# Nanobody substitutions against a Campylobacterota type II secretion system protein

The starting design was a 121-residue nanobody with no reliably predicted position on its target, a type II secretion system protein from Campylobacterota (possibly a single domain of it). All structures and effects on binding described here were computed, not measured.

Target sequence: MHRQAILTQLGYSVSENTIAQLERVIANTVGFEHIEKHLITLHDALKPLHSFVALSSNKDYFKIKNEAHGDELIDEVNAIIAKWAEKYKVTLEKVPNKHTYYVIAYK

Starting nanobody: QLQLVESGGGLVQAGGSMRLSCAASGTSFPAIMGWHRQAPGKQRELVARILGDVPKYDDSVKGRFTISRDNTKNTVYLQMNSLKVEDTAVYYCAAAEGFIPPRRPSDYLYWGQGTQVTVSS

Predicted starting complex, target first:
Amino acid sequence: MHRQAILTQLGYSVSENTIAQLERVIANTVGFEHIEKHLITLHDALKPLHSFVALSSNKDYFKIKNEAHGDELIDEVNAIIAKWAEKYKVTLEKVPNKHTYYVIAYK
Amino acid sequence: QLQLVESGGGLVQAGGSMRLSCAASGTSFPAIMGWHRQAPGKQRELVARILGDVPKYDDSVKGRFTISRDNTKNTVYLQMNSLKVEDTAVYYCAAAEGFIPPRRPSDYLYWGQGTQVTVSS
């Protein structure tokens, strides 16, 4: 139920594969219990800005993808993500040359 | 409770410059700060806002006004250059909670008392 709720809130179909992926990502994210609620809230807040939270299969992290339209809005969304991480004590790792951030850990 | 106090308003000649300050106290310095203005008989309108260090301006002031923040002083500034008579208004500092800028002035939660800016020809 809890894992299914996270998947649904992030726009994923619930399956054995997506549950297994989510469990690996959660296990890999130190202190996820402090991040979970804020990450879901961020996802919902970013959707109108064409941006979202997703699961990465490559590195077993959540990622925040900034796909905002236009340089000005891209800059604003990057600022939102930065201030969010600062407030909730989240360590991010930015993907080089992309507006994508891995959610690494709670500090 | 968050308190916002504006300063720096007054009388200035058209073409002149003026800097407004907004000191924030009472809580942590908000990510979203901004300036709105209200001319007599008009609705309050956004002039400029800043999210972290990323500014956004109303088209009527682009190139003339600059918003900035100093996190060490918990203060937001509005540098106003090339002032026009049409810039005459009460200028209000405002802040929002969270990280998504409000679309309307009514959605800002915290307001200062306002400072009068009068531009004479």
């Amino acid at each position: 139920m809890h894992r299914q709720a996270i998947l649904t809130q992030l726009g994923y179909s619930v399956s054995e594969n997506t549950i297994a992926q989510l469990e690996r990502v959660i296990a890999n994210t130190v202190g996820f219990e402090h991040i979970e609620k804020h990450l879901i809230t961020l996802h919902d807040a970013l959707k109108p800005l064409h941006s979202f939270v997703a699961l990465s299969s490559n590195k077993d992290y959540f990622k925040i993808k900034n796909e905002a339209h236009g340089d000005e809005l891209i800059d604003e969304v990057n600022a939102i993500i930065a201030k969010w991480a600062e407030k909730y004590k989240v360590t991010l790792e930015k993907v080089p040359n992309k507006h994508t951030y891995y959610v690494i850990a709670y500090k | 409770q968050l308190q916002l106090v504006e300063s720096g308003g007054g009388l200035v000649q058209a073409g002149g410059s003026m800097r407004l300050s907004c000191a924030a106290s009472g809580t942590s310095f908000p990510a979203i700060m901004g300036w709105h203005r209200q001319a007599p008989g008009k609705q309050r309108e956004l002039v400029a806002r800043i999210l972290g260090d990323v500014p956004k301006y109303d088209d009527s002031v682009k190139g003339r006004f600059t918003i900035s923040r100093d996190n060490t002083k918990n203060t937001v500034y509005l540098q106003m250059n090339s002032l026009k008579v049409e810039d005459t208004a009460v200028y209000y500092c405002a802040a929002a909670e969270g990280f998504i800028p409000p679309r309307r002035p009514s959605d800002y939660l915290y307001w200062g008392q306002g400072t009068q800016v009068t531009v004479s020809s």

Residues are numbered sequentially along each chain, not by an antibody scheme. Each mutant was made from, and compared with, the best design so far, called the reference.

## Mutant 1: R49S and L51I

With R49S and L51I installed in CDR2, the nanobody was predicted to be an inferior binder. One substitution removed a positive charge and the other moved a branch closer to the backbone. Neither design had a dependable pose, so contacts could not explain the drop.

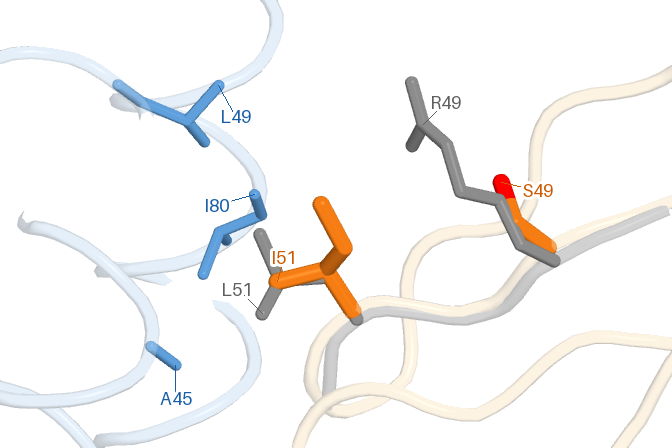
L51I and R49S near target Ala45, Leu49 and Ile80, with the old binder laid onto the new pose, old side chains gray, new ones orange and target residues blue. Throughout, dashed lines are the polar contacts of just the one model drawn; the text counts only contacts that most of the models share.

## Mutant 2: I100L

I100L in CDR3 likely made a poorer binder than the reference. The two side chains differ in shape but not size, and with both poses uncertain, no contact could be blamed.

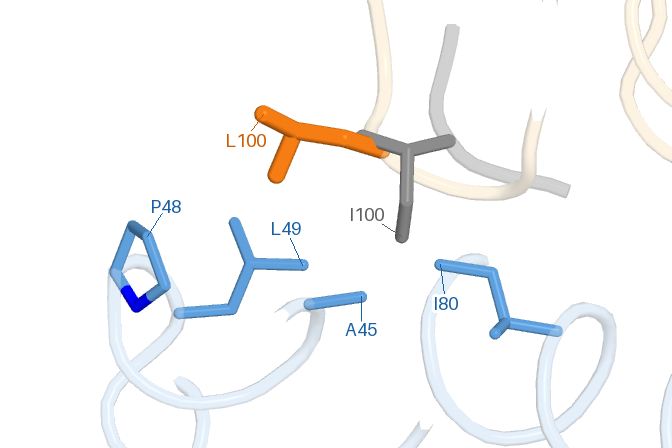
I100L with target Ala45, Pro48, Leu49 and Ile80.

## Mutant 3: P101I

With P101I included in CDR3, the nanobody was expected to outbind the reference. It now took a well-defined pose, with its Ile101 against target Leu49, in a loop, and Ile80, on a helix. Isoleucine probably suited this hydrophobic pair, and removing proline may also have freed the backbone. P101I was carried forward.

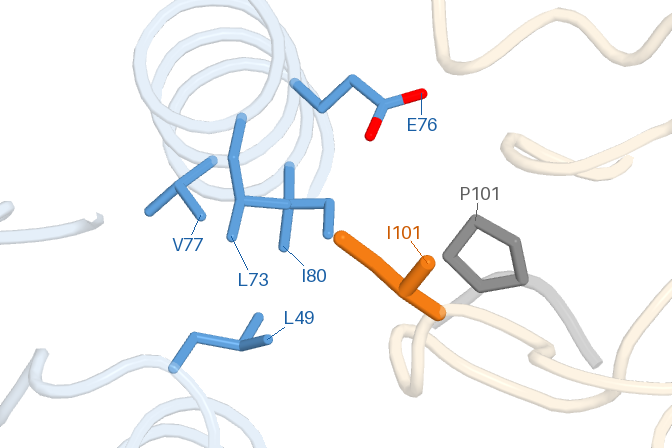
P101I with target Leu49, Leu73, Glu76, Val77 and Ile80.

## Mutant 4: K56H

The modelled interface for K56H, in CDR2, was worse than that of the reference. Binder Lys56 had rested against target Glu72 and formed a salt bridge with it, whereas the mutant could not be placed reliably. Histidine is shorter and mostly neutral, so it was probably a poor partner for that carboxylate.

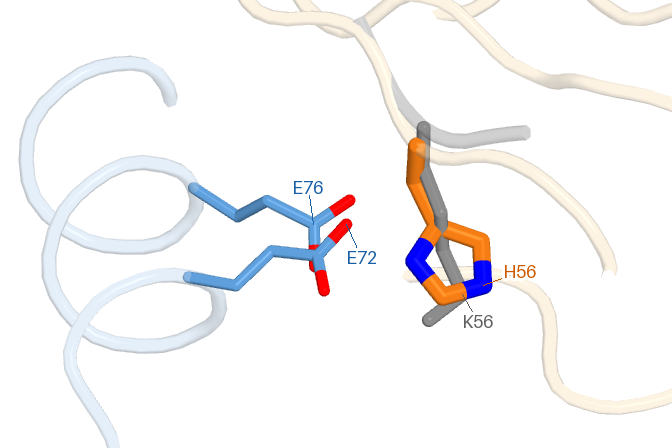
K56H with target Glu72 and Glu76.

## Mutant 5: A31L

A31L in CDR1 gave a far worse predicted binder. Binder Ala31 had touched target Lys83, and with leucine the pose became uncertain. Extra hydrophobic bulk was not enough here, perhaps because leucine's forked end fitted badly.

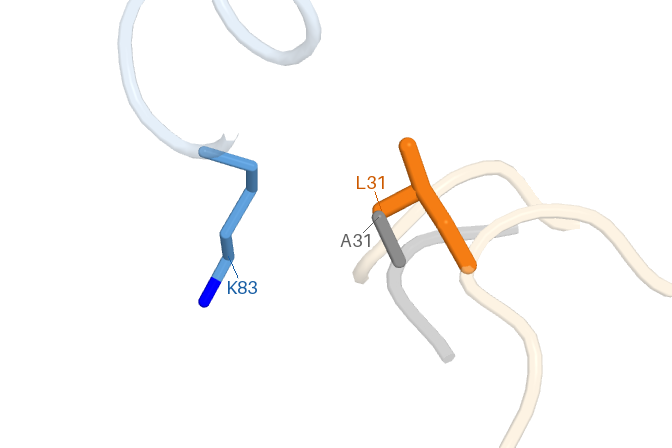
A31L with target Lys83.

## Mutant 6: V54T

With V54T installed in CDR2, predicted binding was far inferior. Binder Val54 had lain against target Asp75, Glu76 and Ala79, and the mutant had no settled pose. Threonine has nearly the same shape but trades a methyl for a hydroxyl, which suggested that this spot favored nonpolar contact despite the neighboring acids.

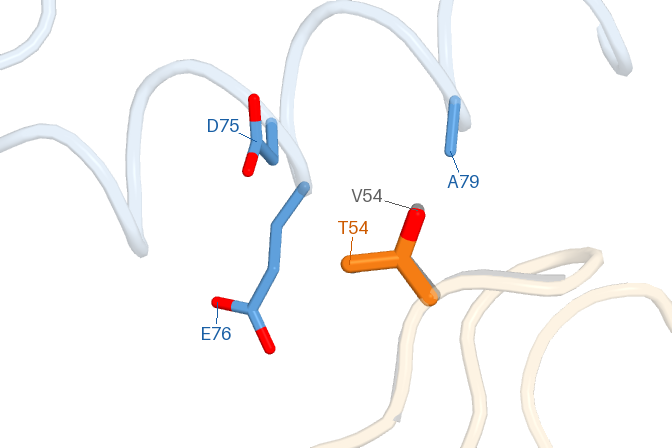
V54T laid onto the earlier design's pose, with target Asp75, Glu76 and Ala79.

## Mutant 7: I101M

I101M in CDR3 likely made a much poorer binder than the reference. The isoleucine had contacted target Leu49 and Ile80, but methionine left the docking unresolved. Both are hydrophobic, so isoleucine's compact, branched shape probably mattered.

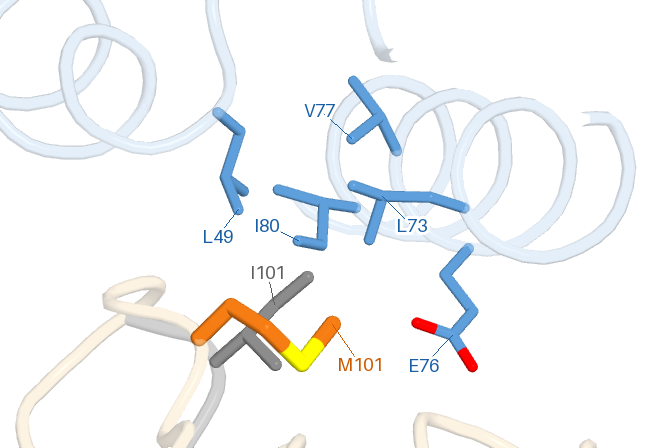
I101M with target Leu49, Leu73, Glu76, Val77 and Ile80.

## Mutant 8: A31F and F99W

Carrying A31F in CDR1 and F99W in CDR3, the nanobody was expected to outbind the reference by a wide margin. Its Phe31 reached target Ala79 and Ile80 as well as Lys83, alanine's only partner. Its Trp99 met the same target residues as the phenylalanine it replaced: Ile80, Lys83, Trp84, Lys87 and Tyr88. Broad rings plausibly suited this surface of hydrophobic side chains and lysine stems.

Elsewhere, binder Lys56 and Ile101 gained contact with target Glu76, framework Lys62 formed a salt bridge with target Glu72, and binder Arg69 no longer sat near the like charge of target Lys83. The credit could not be divided between the substitutions, and both were carried forward.

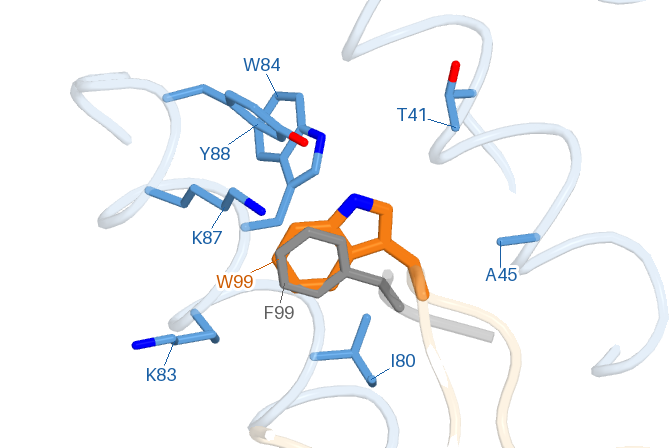
F99W with target Thr41, Ala45, Ile80, Lys83, Trp84, Lys87 and Tyr88.

## Mutant 9: F31L

The computed interface for F31L was far worse than that of the reference. Leucine kept target Lys83 but lost Ala79 and Ile80. Binder Val54 also came away from target Asp75 and Glu76, and binder Lys56 from Glu76. New contacts from binder Leu51 to target Ala79 and binder Arg103 to target Leu49 did not compensate. The CDR1 ring may therefore have helped to seat CDR2 as well.

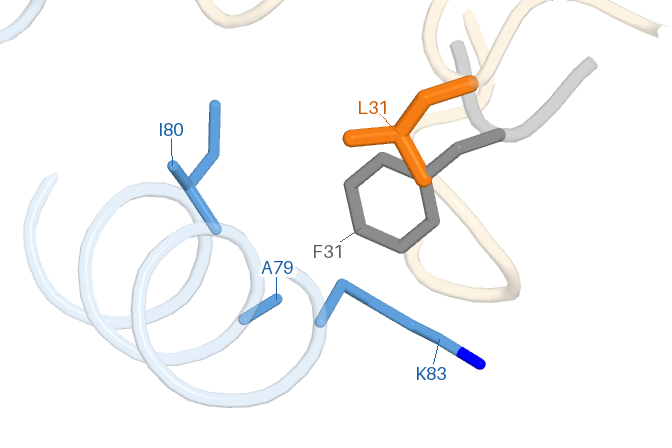
F31L with target Ala79, Ile80 and Lys83.

## Mutant 10: V54T and W99F

V54T with W99F gave a far worse predicted binder. Binder Val54 and Trp99 had covered successive stretches of the target between Asp75 and Tyr88, and the mutant lacked a trustworthy pose. V54T had already been very damaging alone, so this said little about the smaller ring.

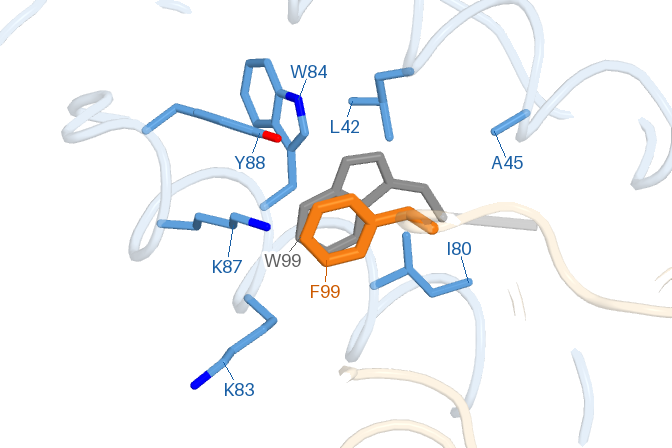
W99F with target Leu42, Ala45, Ile80, Lys83, Trp84, Lys87 and Tyr88.

## Mutant 11: R103L

With R103L installed in CDR3, the nanobody was predicted to be a superior binder. Arginine had only grazed target Pro48, whereas leucine settled against target Leu49, and binder Ile101 gained target Val77. An uncharged side chain probably matched this nonpolar loop better. R103L was carried forward.

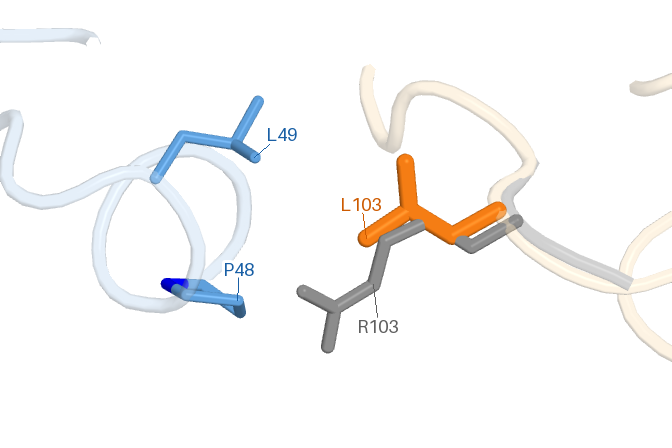
R103L with target Pro48 and Leu49.

## Mutant 12: F31L and V54T

F31L and V54T together likely made a poorer binder than the reference. Binder Leu31 kept only target Lys83, and Thr54 made no consistent contact. Binder Lys56 and Lys62 lost their salt bridges to target Glu72, and Lys56 also left target Glu76. Although binder Leu103 picked up target Leu73, the hold on the helix appeared to loosen.

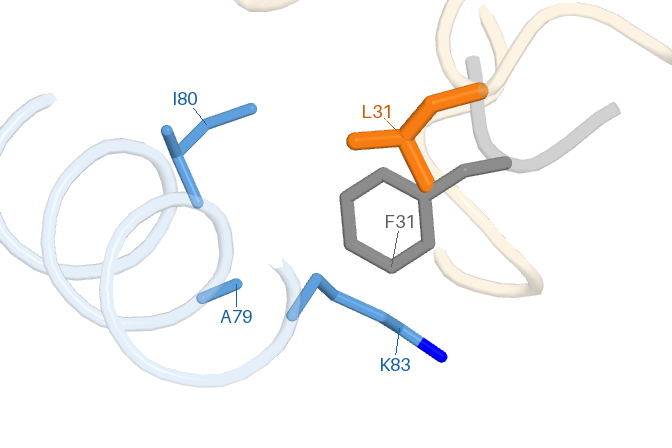
F31L with target Ala79, Ile80 and Lys83.

## Mutant 13: L103M

With L103M included in CDR3, the nanobody was expected to outbind the reference. Methionine lay against target Leu49 just as leucine had, so the contacts did not explain the gain. Its flexible, nonpolar chain may simply have fitted more closely. L103M was carried forward.

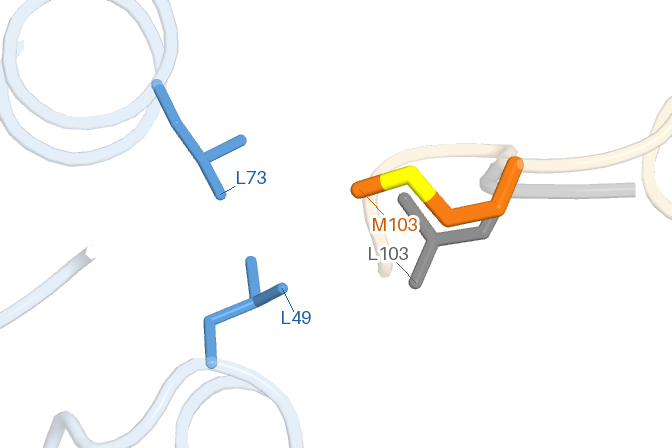
L103M with target Leu49 and Leu73.

## Mutant 14: I32V

The modelled interface for I32V, in CDR1, was far worse than that of the reference. Binder Ile32 had only brushed target Ile80, and valine made no lasting contact. However, binder Phe31 lost target Ala79, binder Val54 lost target Asp75, and binder Ile100 lost target Ala45. Losses across all three CDRs suggested that Ile32 supported the binding loops.

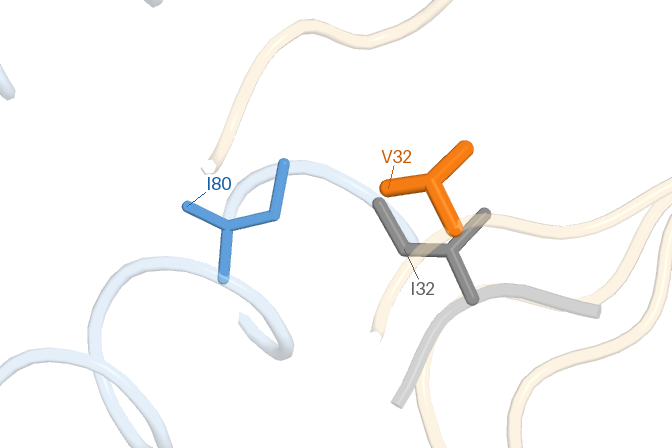
I32V with target Ile80.

## Mutant 15: I101F

I101F in CDR3 gave a far worse predicted binder. The isoleucine had nestled among target Leu49, Glu76, Val77 and Ile80, and no reliable pose emerged with phenylalanine. The ring was probably too bulky for a site where proline and methionine had also fared worse than isoleucine.

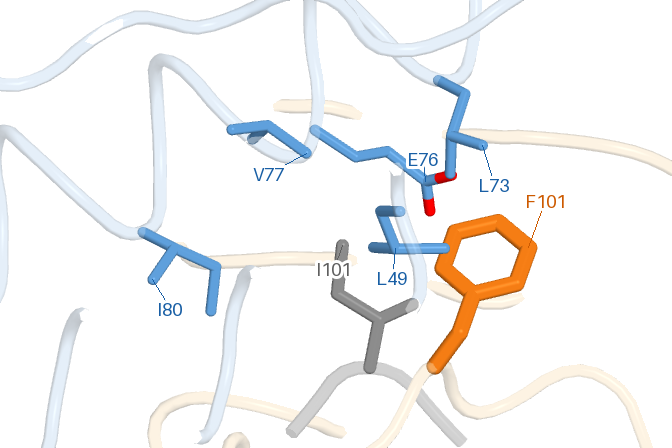
I101F laid onto the earlier design's pose, with target Leu49, Leu73, Glu76, Val77 and Ile80.

## Mutant 16: F31L and V54T

With F31L and V54T installed, this time alongside binder Met103, predicted binding was far inferior. Binder Phe31 and Val54 had covered the target helix from Asp75 to Lys83, and without them the placement became doubtful. The contacts did not show why the pair cost more here than in mutant 12.

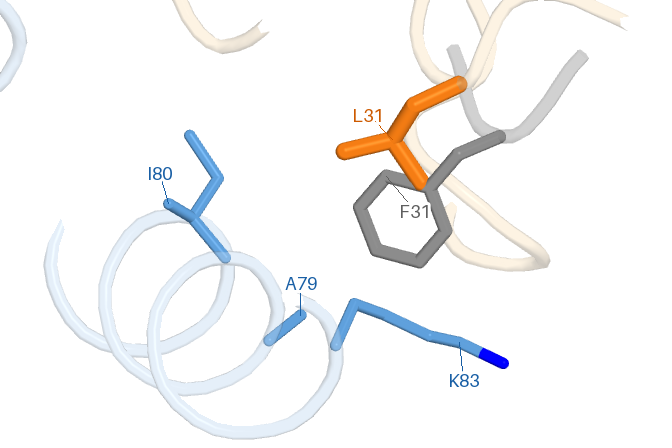
F31L with target Ala79, Ile80 and Lys83.

## Mutant 17: F31V

F31V in CDR1 likely made a much poorer binder than the reference. Like leucine, valine retained target Lys83 but lost Ala79 and Ile80. Binder Ile32 gained contact with target Ile80, which apparently could not replace the reach and flat face of the ring.

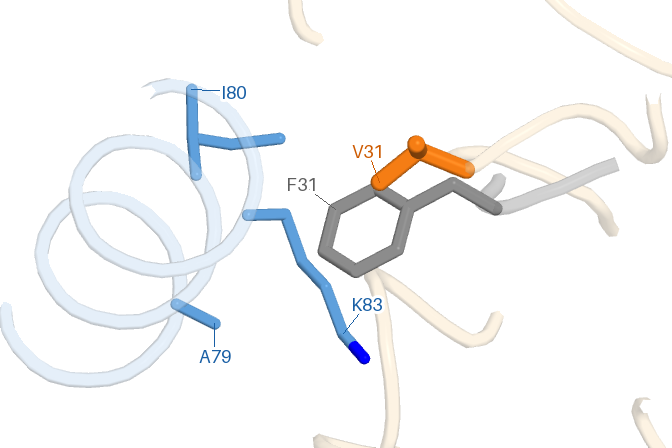
F31V with target Ala79, Ile80 and Lys83.

## Mutant 18: R49H

Carrying R49H in CDR2, the nanobody was expected to fall far short of the reference. Its Arg49 had formed a salt bridge with target Glu76, and the mutant had no clear docking position. Histidine probably lacked the length and charge for that pairing. Serine lacks both too, although mutant 1 had not tested it alone.

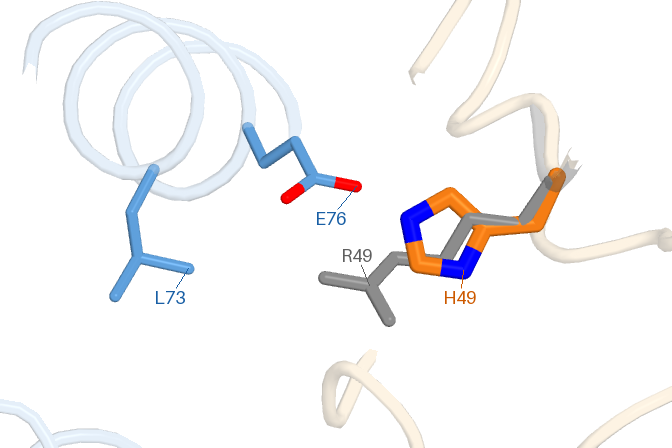
R49H laid onto the earlier design's pose, with target Leu73 and Glu76.

## The final design and what the target favored

The best design was mutant 13, which carried A31F, F99W, P101I and R103M relative to the start. It had a confidently modelled interface and was predicted to bind far better than the starting nanobody.

Final nanobody: QLQLVESGGGLVQAGGSMRLSCAASGTSFPFIMGWHRQAPGKQRELVARILGDVPKYDDSVKGRFTISRDNTKNTVYLQMNSLKVEDTAVYYCAAAEGWIIPMRPSDYLYWGQGTQVTVSS

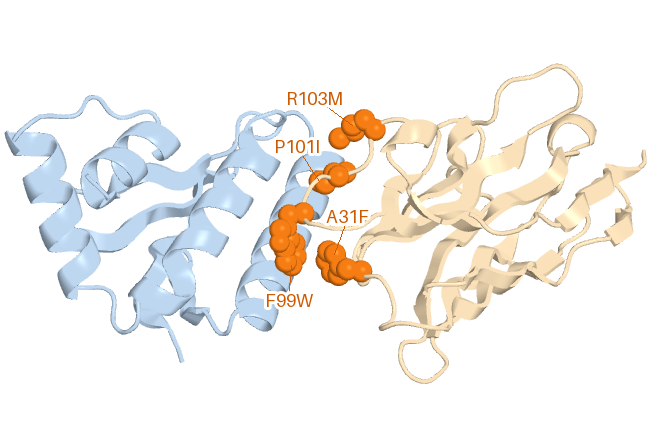
The whole final complex, with the target pale blue, the binder pale orange and side chains that differ from the start as orange spheres.

The predictions favored closely fitted hydrophobic side chains around target Ile80 and Leu49. On the binder, that meant an aromatic Phe31 across target Ala79, Ile80 and Lys83, a compact Ile101 between the target's loop and helix, and a nonpolar residue at 103, preferably methionine, on target Leu49. Binder Trp99 covered the patch around target Trp84 and Tyr88, though its advantage over phenylalanine was never isolated. Binder Val54, Leu51 and Ile100 completed the packing, with Ile32 as a likely support.

Along the target's acidic stretch, the predictions favored long, positive side chains: binder Arg49 and Lys56 at target Glu76, and binder Lys62 at target Glu72.

The binder substitutions they disfavored were histidine at 49 or 56, threonine at 54, leucine or valine at 31, and proline, methionine or phenylalanine at 101. Even the conservative I32V and I100L lowered predicted binding, so side-chain shape appeared to matter alongside hydrophobicity.